User: The target is a bacterial DUF3892 domain-containing protein.

Target sequence: MPDVQVTCINKLNRNSSHEGITHLGGAKWKWTRTEVIQSIEAKTNTFYTYVNGRRADVRVVQGANGKYLRTYADNVPNDNLLALPECP

Starting minibinder: GNQHENSLYAFMSEEGALKFFAHMYENEGKKMAIASARRHGLSKKKIRKLVRKAKKIIKKKKLAKAKQQ

Modelled complex:
Amino acid sequence: MPDVQVTCINKLNRNSSHEGITHLGGAKWKWTRTEVIQSIEAKTNTFYTYVNGRRADVRVVQGANGKYLRTYADNVPNDNLLALPECP
Amino acid sequence: GNQHENSLYAFMSEEGALKFFAHMYENEGKKMAIASARRHGLSKKKIRKLVRKAKKIIKKKKLAKAKQQ
Repeated sequence: MPDVQVTCINKLNRNSSHEGITHLGGAKWKWTRTEVIQSIEAKTNTFYTYVNGRRADVRVVQGANGKYLRTYADNVPNDNLLALPECP
Repeated sequence: GNQHENSLYAFMSEEGALKFFAHMYENEGKKMAIASARRHGLSKKKIRKLVRKAKKIIKKKKLAKAKQQ
């Protein structure tokens, strides 16, 4: 099962929280949030960030307004996705 | 690389692609699954095959669960 590094995101607004992330991407790929969520849940891919020399894994979170994505390291959530630059 | 080399299916085996498509079909619906596959460059012919196979997978899964109760 391919393990994919996320290096960029797109957001609805500059100041959006995790729930406002619309796309995740890397050097040669960009997927919608829905596609990434469904891939994780189907167990067809895993996704991670590598920020400040540390890996954090992308997980699906059930929020009040639907599912969204956030990274976890040692079962502790963090804001690595929000720290990534915008995808081109 | 080309512009728009963002195919979700390029990261999957053929078996994985079918599993993912069937999951999208089941949870997001036929229209969403097809739209996603088209966005990632799959032909209409390939998508018709995926729809047929996804329906079979979903049916077999429901039957298997019924027998294991």

All structures and binding changes here are a computer model's predictions, not experimental observations.

What happens with Ser36→Leu? This serine, in the binder's second helix, lies against target Glu35 and hydrogen-bonds to it.

Model: The replacement is expected to reduce affinity sharply. The model cannot place the binder with confidence, so there are no new contacts to interpret. Leucine lacks a hydroxyl and probably crowds the charged glutamate. The starting sequence remains the working design.

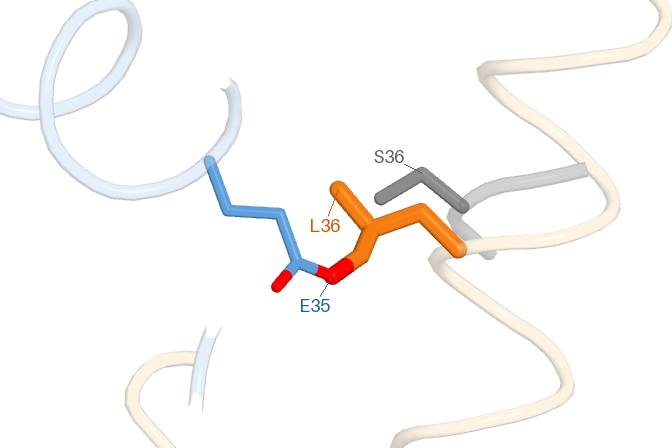
Ser36→Leu beside target Glu35, with the old side chain gray, the new one orange and target residues blue. Each close-up shows one of several predicted models, with close polar atoms joined by dashes; the discussion ignores those that don't recur across predictions.

User: What about Glu28→Asp in the binder's first helix? The glutamate touches target Thr34 and Gln38 and hydrogen-bonds to the latter.

Model: By the model, this design is far less likely to bind. Asp28 only grazes Gln38, and binder Asn27 also loses its hydrogen bond to that residue. Aspartate keeps the charge but is one carbon shorter, which suggests that reach matters. Glu28 stays.

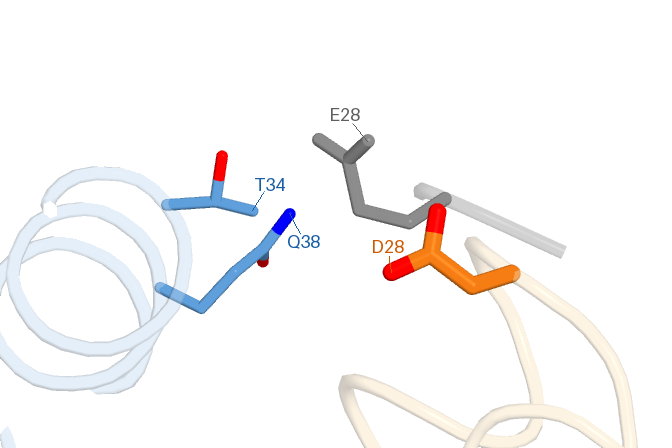
Glu28→Asp with target Thr34 and Gln38.

User: Binder Asn6, in the loop before the first helix, brushes target Lys28, Trp29 and Trp31. How does Asn6→Leu fare?

Model: Predicted affinity is essentially unchanged. Leu6 rests against target Lys28, and their backbones form a hydrogen bond. These contacts bring no apparent gain, so the working design keeps asparagine.

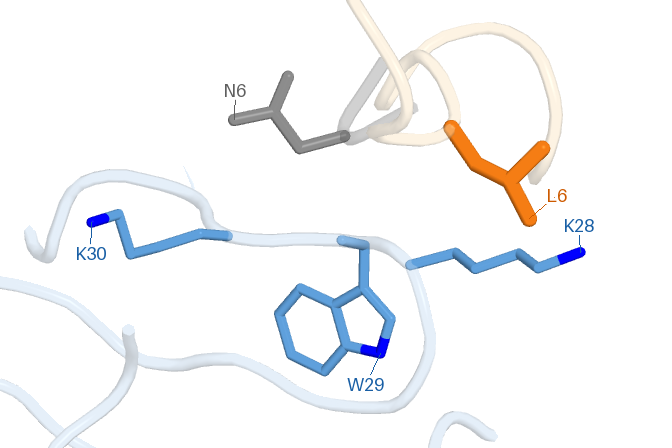
Asn6→Leu near target Lys28, Trp29 and Lys30.

User: Suppose Asn6→Val comes with Ser36→Thr, changing both that lightly touching loop residue and the serine bonded to target Glu35.

Model: The pair is expected to reduce affinity and is dropped. Val6 meets target Lys28 and makes backbone hydrogen bonds to it and Trp31, while binder His23 gains a bond to target Glu41. Thr36 still touches Glu35 but no longer hydrogen-bonds to it. That loss is the likelier cause, perhaps because the added methyl group misdirects the hydroxyl.

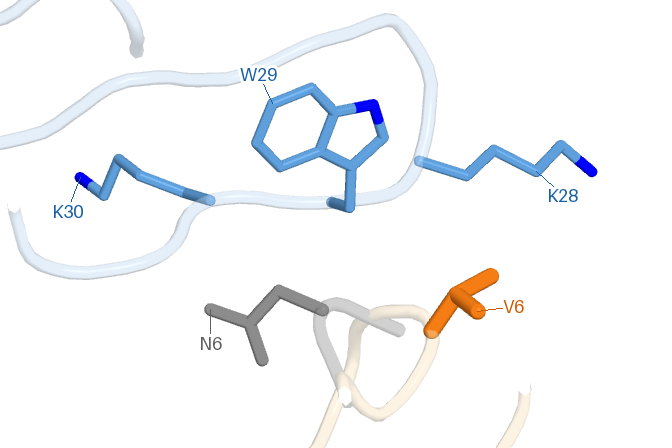
Asn6→Val near target Lys28, Trp29 and Lys30.

User: And Leu8→Val with Glu28→Asn? The binder's loop leucine lies on target Trp31 and Glu35, and its glutamate meets Thr34 and Gln38.

Model: This design is less likely to bind, by the model, and is not kept. Val8 retains only Trp31, Asn28 scarcely reaches its partners, and binder Ser36 sits less snugly against Glu35. Both new side chains are shorter, so either could be responsible.

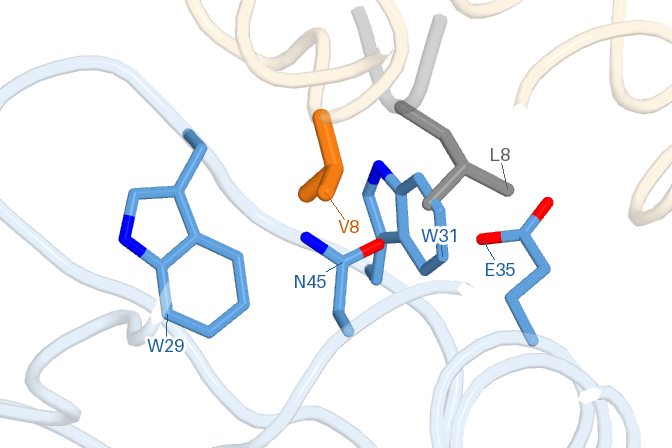
Leu8→Val with target Trp29, Trp31, Glu35 and Asn45.

User: Lys19, in the binder's first helix, touches target Thr44 and hydrogen-bonds to the backbone of Ala42. What does Lys19→Ala do?

Model: The model expects about the same affinity. Ala19 loses the hydrogen bond and only skims both residues. A flexible lysine's bond may be worth little when water can take its place. The working design is unchanged.

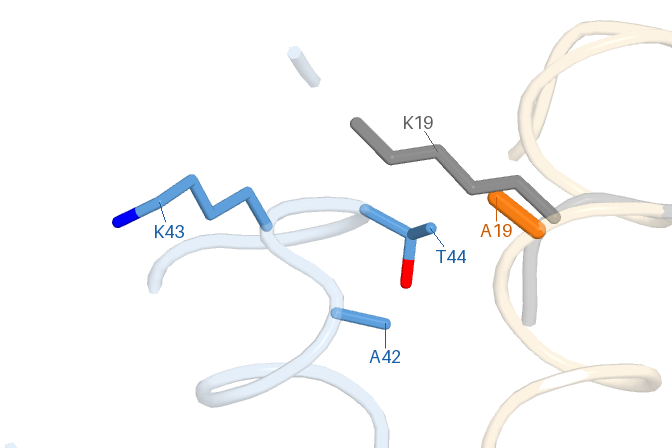
Lys19→Ala near target Ala42, Lys43 and Thr44.

User: How about Lys19→His with His23→Thr? Along from that lysine, binder His23 touches target Gln38, Glu41 and Ala42 and hydrogen-bonds to Gln38.

Model: Together they are expected to reduce affinity, so neither is adopted. His19 touches Ala42 and preserves the bond to its backbone, while Thr23 retains only Ala42. Threonine branches close to the backbone and may suit this helix poorly, but the effects cannot be separated.

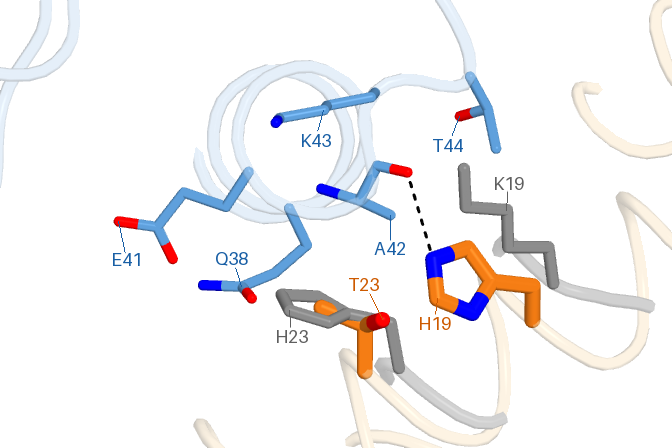
His23→Thr and Lys19→His with target Gln38, Glu41, Ala42, Lys43 and Thr44.

User: What if His23→Ala alone replaces that histidine against target Gln38, Glu41 and Ala42?

Model: The design is more likely to bind, by the model, and becomes the working design. Ala23 has only faint contact with Gln38 and Ala42. Binder Asn27 now settles against Gln38, while binder Glu28 draws away from it. Alanine favors helices and may make room for Asn27, which could outweigh the histidine's lost hydrogen bond.

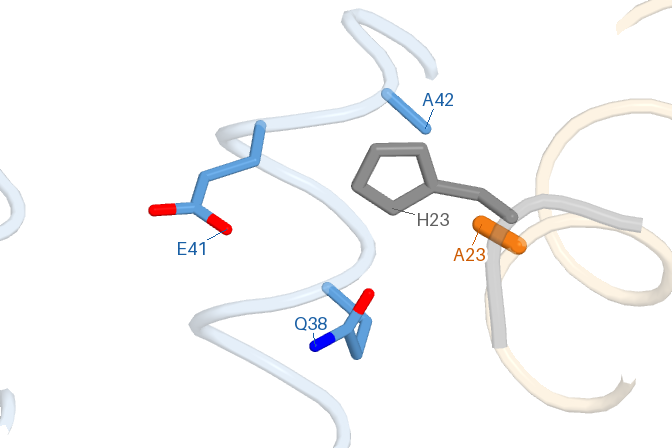
His23→Ala with target Gln38, Glu41 and Ala42.

User: What follows from Phe20→Leu with Glu28→Ile? In the binder's first helix, Phe20 lies against target Glu35, Gln38, Ser39 and Thr44, and Glu28 now rests on Thr34.

Model: Affinity is expected to fall, and the pair is discarded. Leu20 trades Glu35 for Trp31, Ile28 stays on Thr34, and binder Leu8 gains target Val4. The contacts do not explain the decline, though isoleucine may suit a polar spot less well than glutamate.

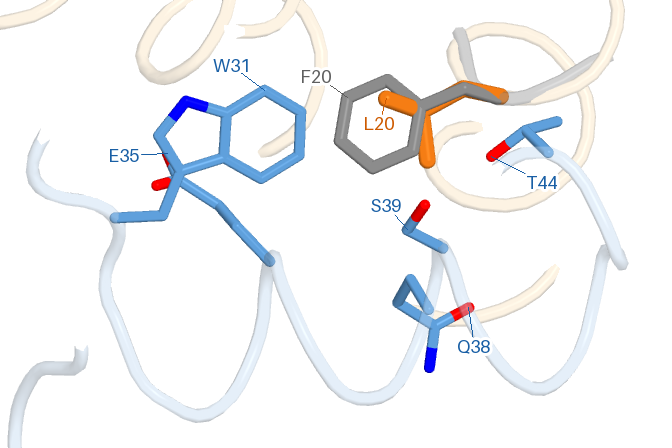
Phe20→Leu with target Trp31, Glu35, Gln38, Ser39 and Thr44.

User: Take Lys19→Leu with His40→Phe. Binder Lys19 now only grazes target Ala42, Lys43 and Thr44. His40, in the second helix, touches target Trp31 and Glu35 and hydrogen-bonds to the glutamate.

Model: A large reduction in affinity is predicted, so the working design stands. Leu19 remains peripheral, and binder Phe11 loses target Val4. Phe40 touches the same residues as histidine but cannot donate a hydrogen bond. Since position 19 tolerated alanine, the change at 40 is the stronger suspect.

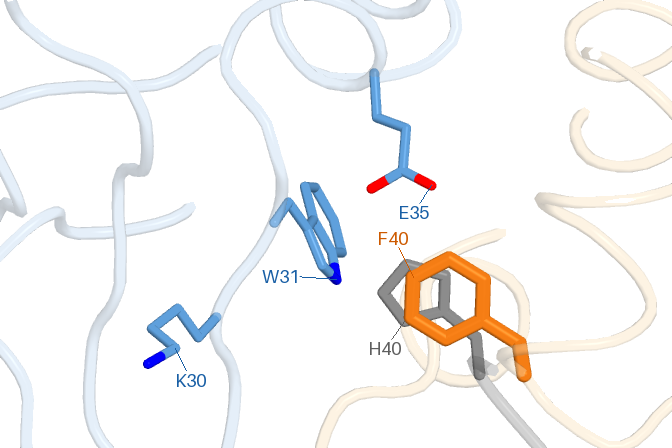
His40→Phe with target Lys30, Trp31 and Glu35.

User: What about Tyr9→Lys with Phe20→Leu? The binder's loop tyrosine has no lasting target contact, while Phe20 meets target Glu35, Gln38, Ser39 and Thr44.

Model: By the model, binding is about as likely as before, and neither is carried forward. Lys9 also stays clear of the target, and Leu20 lies on Trp31, Gln38 and Ser39. Leucine therefore seems acceptable at 20, which points toward Ile28 in the earlier pairing.

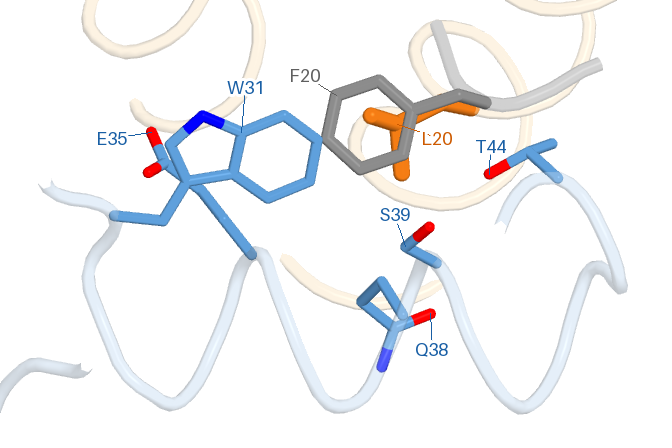
Phe20→Leu among target Trp31, Glu35, Gln38, Ser39 and Thr44.

User: Arg39, in the binder's second helix, forms a salt bridge with target Glu35. What is the effect of Arg39→Ala?

Model: It is expected to reduce affinity. Ala39 makes no stable contact with the target, and losing the positive charge beside Glu35 is the likely reason. Arginine stays.

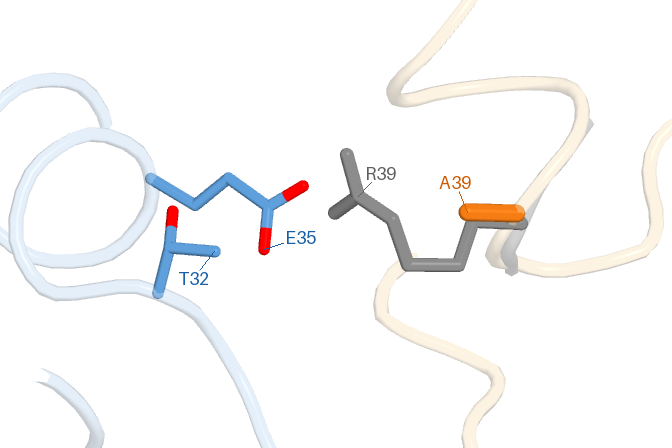
Arg39→Ala near target Thr32 and Glu35.

User: And Asn6→Glu with His40→Tyr? Binder Asn6 currently has no steady partner, while His40 lies on target Trp31 and bonds to Glu35.

Model: The model makes this design much less likely to bind, and it is set aside. Glu6 meets target Lys28 with a backbone hydrogen bond. Tyr40 keeps the histidine's contacts, including the bond to Glu35, and adds one to the backbone of target Lys30. Nothing here explains the drop. Phenylalanine and tyrosine may both be too large at 40, though neither appears alone.

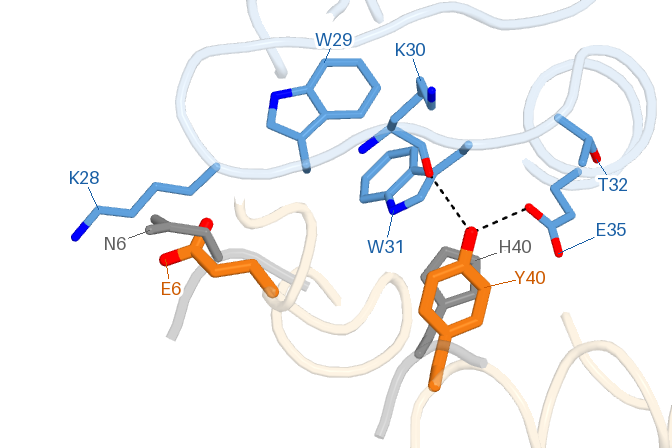
His40→Tyr and Asn6→Glu with target Lys28, Trp29, Lys30, Trp31, Thr32 and Glu35.

User: How does Leu8→Asp with Glu28→Ser do? These binder residues rest on target Trp31 and Thr34, respectively.

Model: The combination is expected to reduce affinity and is not retained. Asp8 loses steady contact, and Ser28 hardly reaches Thr34, although binder Ala23 moves against target Gln38. A charged aspartate is probably a poor partner for the tryptophan ring, and serine may be too short.

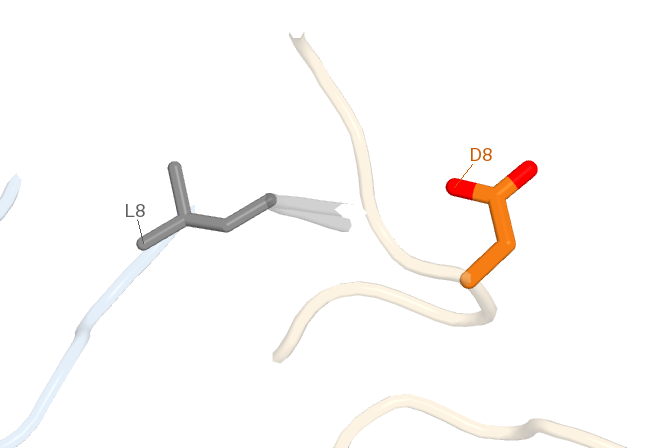
Leu8→Asp with the old binder laid onto the new pose, and no target residue close enough to draw.

User: Consider Phe11→Leu with Phe20→Leu. Phe11, in the binder's loop, touches target Val4 and Trp29, and Phe20 touches Glu35, Gln38, Ser39 and Thr44.

Model: This pair is expected to enhance affinity, and both join Ala23 in the working design. Leu11 merely brushes target Pro2, Leu20 exchanges Glu35 for Trp31, and binder Leu8 gains Val4. Removing the rings may let Leu8 and Leu20 settle onto the target's hydrophobic patch. Leu20 brought no gain in its other pairings, so Leu11 probably contributes, alone or in combination.

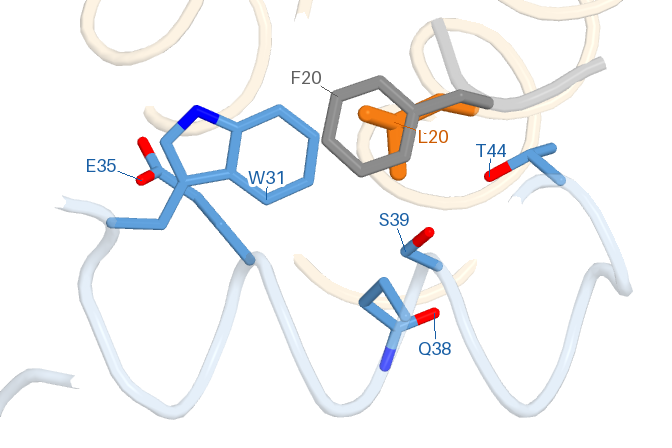
Phe20→Leu beside target Trp31, Glu35, Gln38, Ser39 and Thr44.

User: Gly16, in the binder's first helix, has slight contact with target Thr44. What about Gly16→Gln?

Model: By the model, the design is less likely to bind. Gln16 only skims target Met1, Pro2 and Thr44. These contacts give no clear reason, though there may be little room for a side chain. Glycine remains.

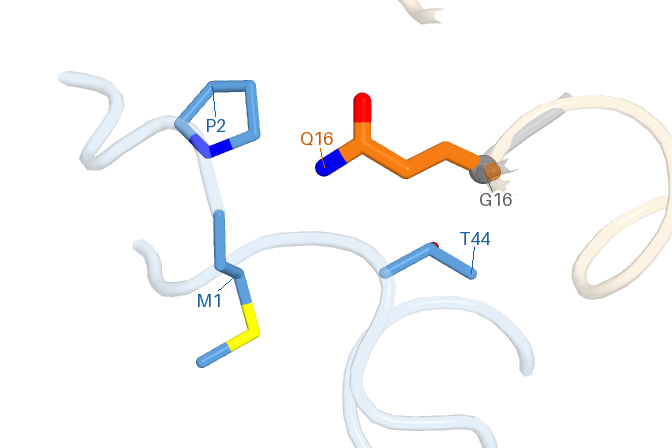
Gly16→Gln near target Met1, Pro2 and Thr44.

User: What happens with Leu8→Val and Glu28→Leu? Binder Leu8 now nestles among target Val4, Trp29, Trp31 and Phe47, while Glu28 touches Thr34.

Model: They are expected to reduce affinity greatly and are left out. Val8 keeps the tryptophans but loses Val4 and Phe47, and Leu28 touches Thr34 and Gln38. Binder Met24 loses target Glu35, and binder Asn27 loosens against Gln38. New contacts from binder Tyr9, Leu11 and Lys19 evidently do not compensate. Valine may underfill the hydrophobic patch, and Leu28 may displace its neighbors.

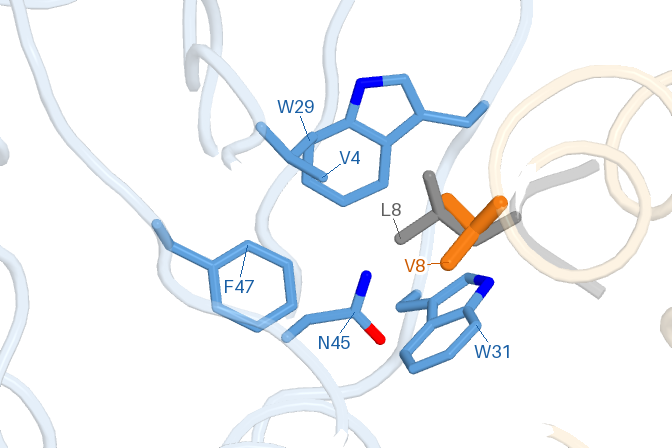
Leu8→Val with target Val4, Trp29, Trp31, Asn45 and Phe47.

User: And Glu5→Ala? This binder loop residue has no persistent contact with the target.

Model: Predicted affinity falls, so Glu5 stays. Ala5 makes no steady contact either, leaving the result unexplained by the interface. An effect on loop shape or overall charge is possible.

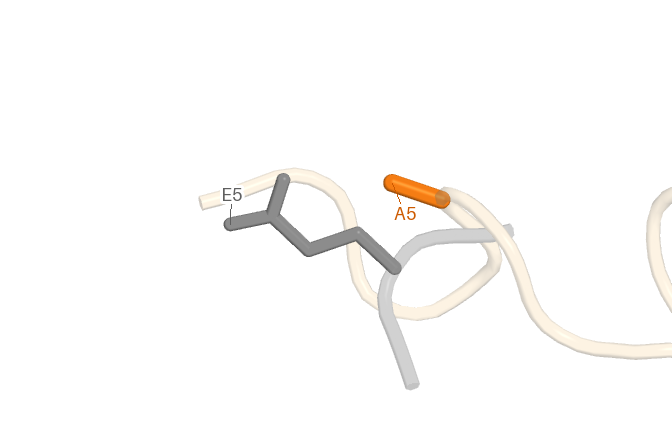
Glu5→Ala with the old binder laid onto the new pose, and no target residue near enough to show.

User: Which design is best overall, and what does this target want?

Model: The best carries Phe11→Leu, Phe20→Leu and His23→Ala. It is far more likely to bind than the start, by the model, and its predicted interface is confident.

Final sequence: GNQHENSLYALMSEEGALKLFAAMYENEGKKMAIASARRHGLSKKKIRKLVRKAKKIIKKKKLAKAKQQ

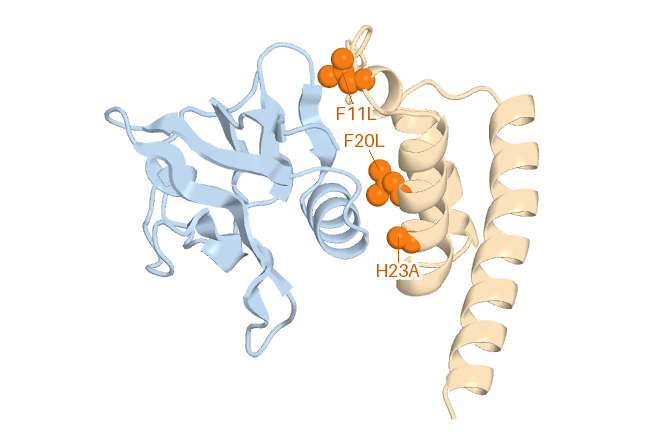
The final complex, with the target pale blue, the binder pale orange and side chains that differ from the start as orange spheres.

The predictions favor leucine at binder position 8, against target Val4, Trp29, Trp31 and Phe47, and at 20, against Trp31, Gln38, Ser39 and Thr44, the latter in combination with Leu11. Around target Glu35 they favor polar partners: a small hydroxyl at binder 36, a positive arginine at 39 and histidine at 40. Along target Thr34 and Gln38, binder Met24, Asn27 and Glu28 carry the contact, with a small alanine at 23.

They argue against bulk at binder 16 or 36, losing Arg39 or Glu5, and shortening Glu28. With less certainty, since these come only in pairs, they also disfavor shorter residues at 8, hydrophobic ones at 28 and larger rings at 40. Throughout, the model appears to favor side chains that fit together over those that simply add contacts.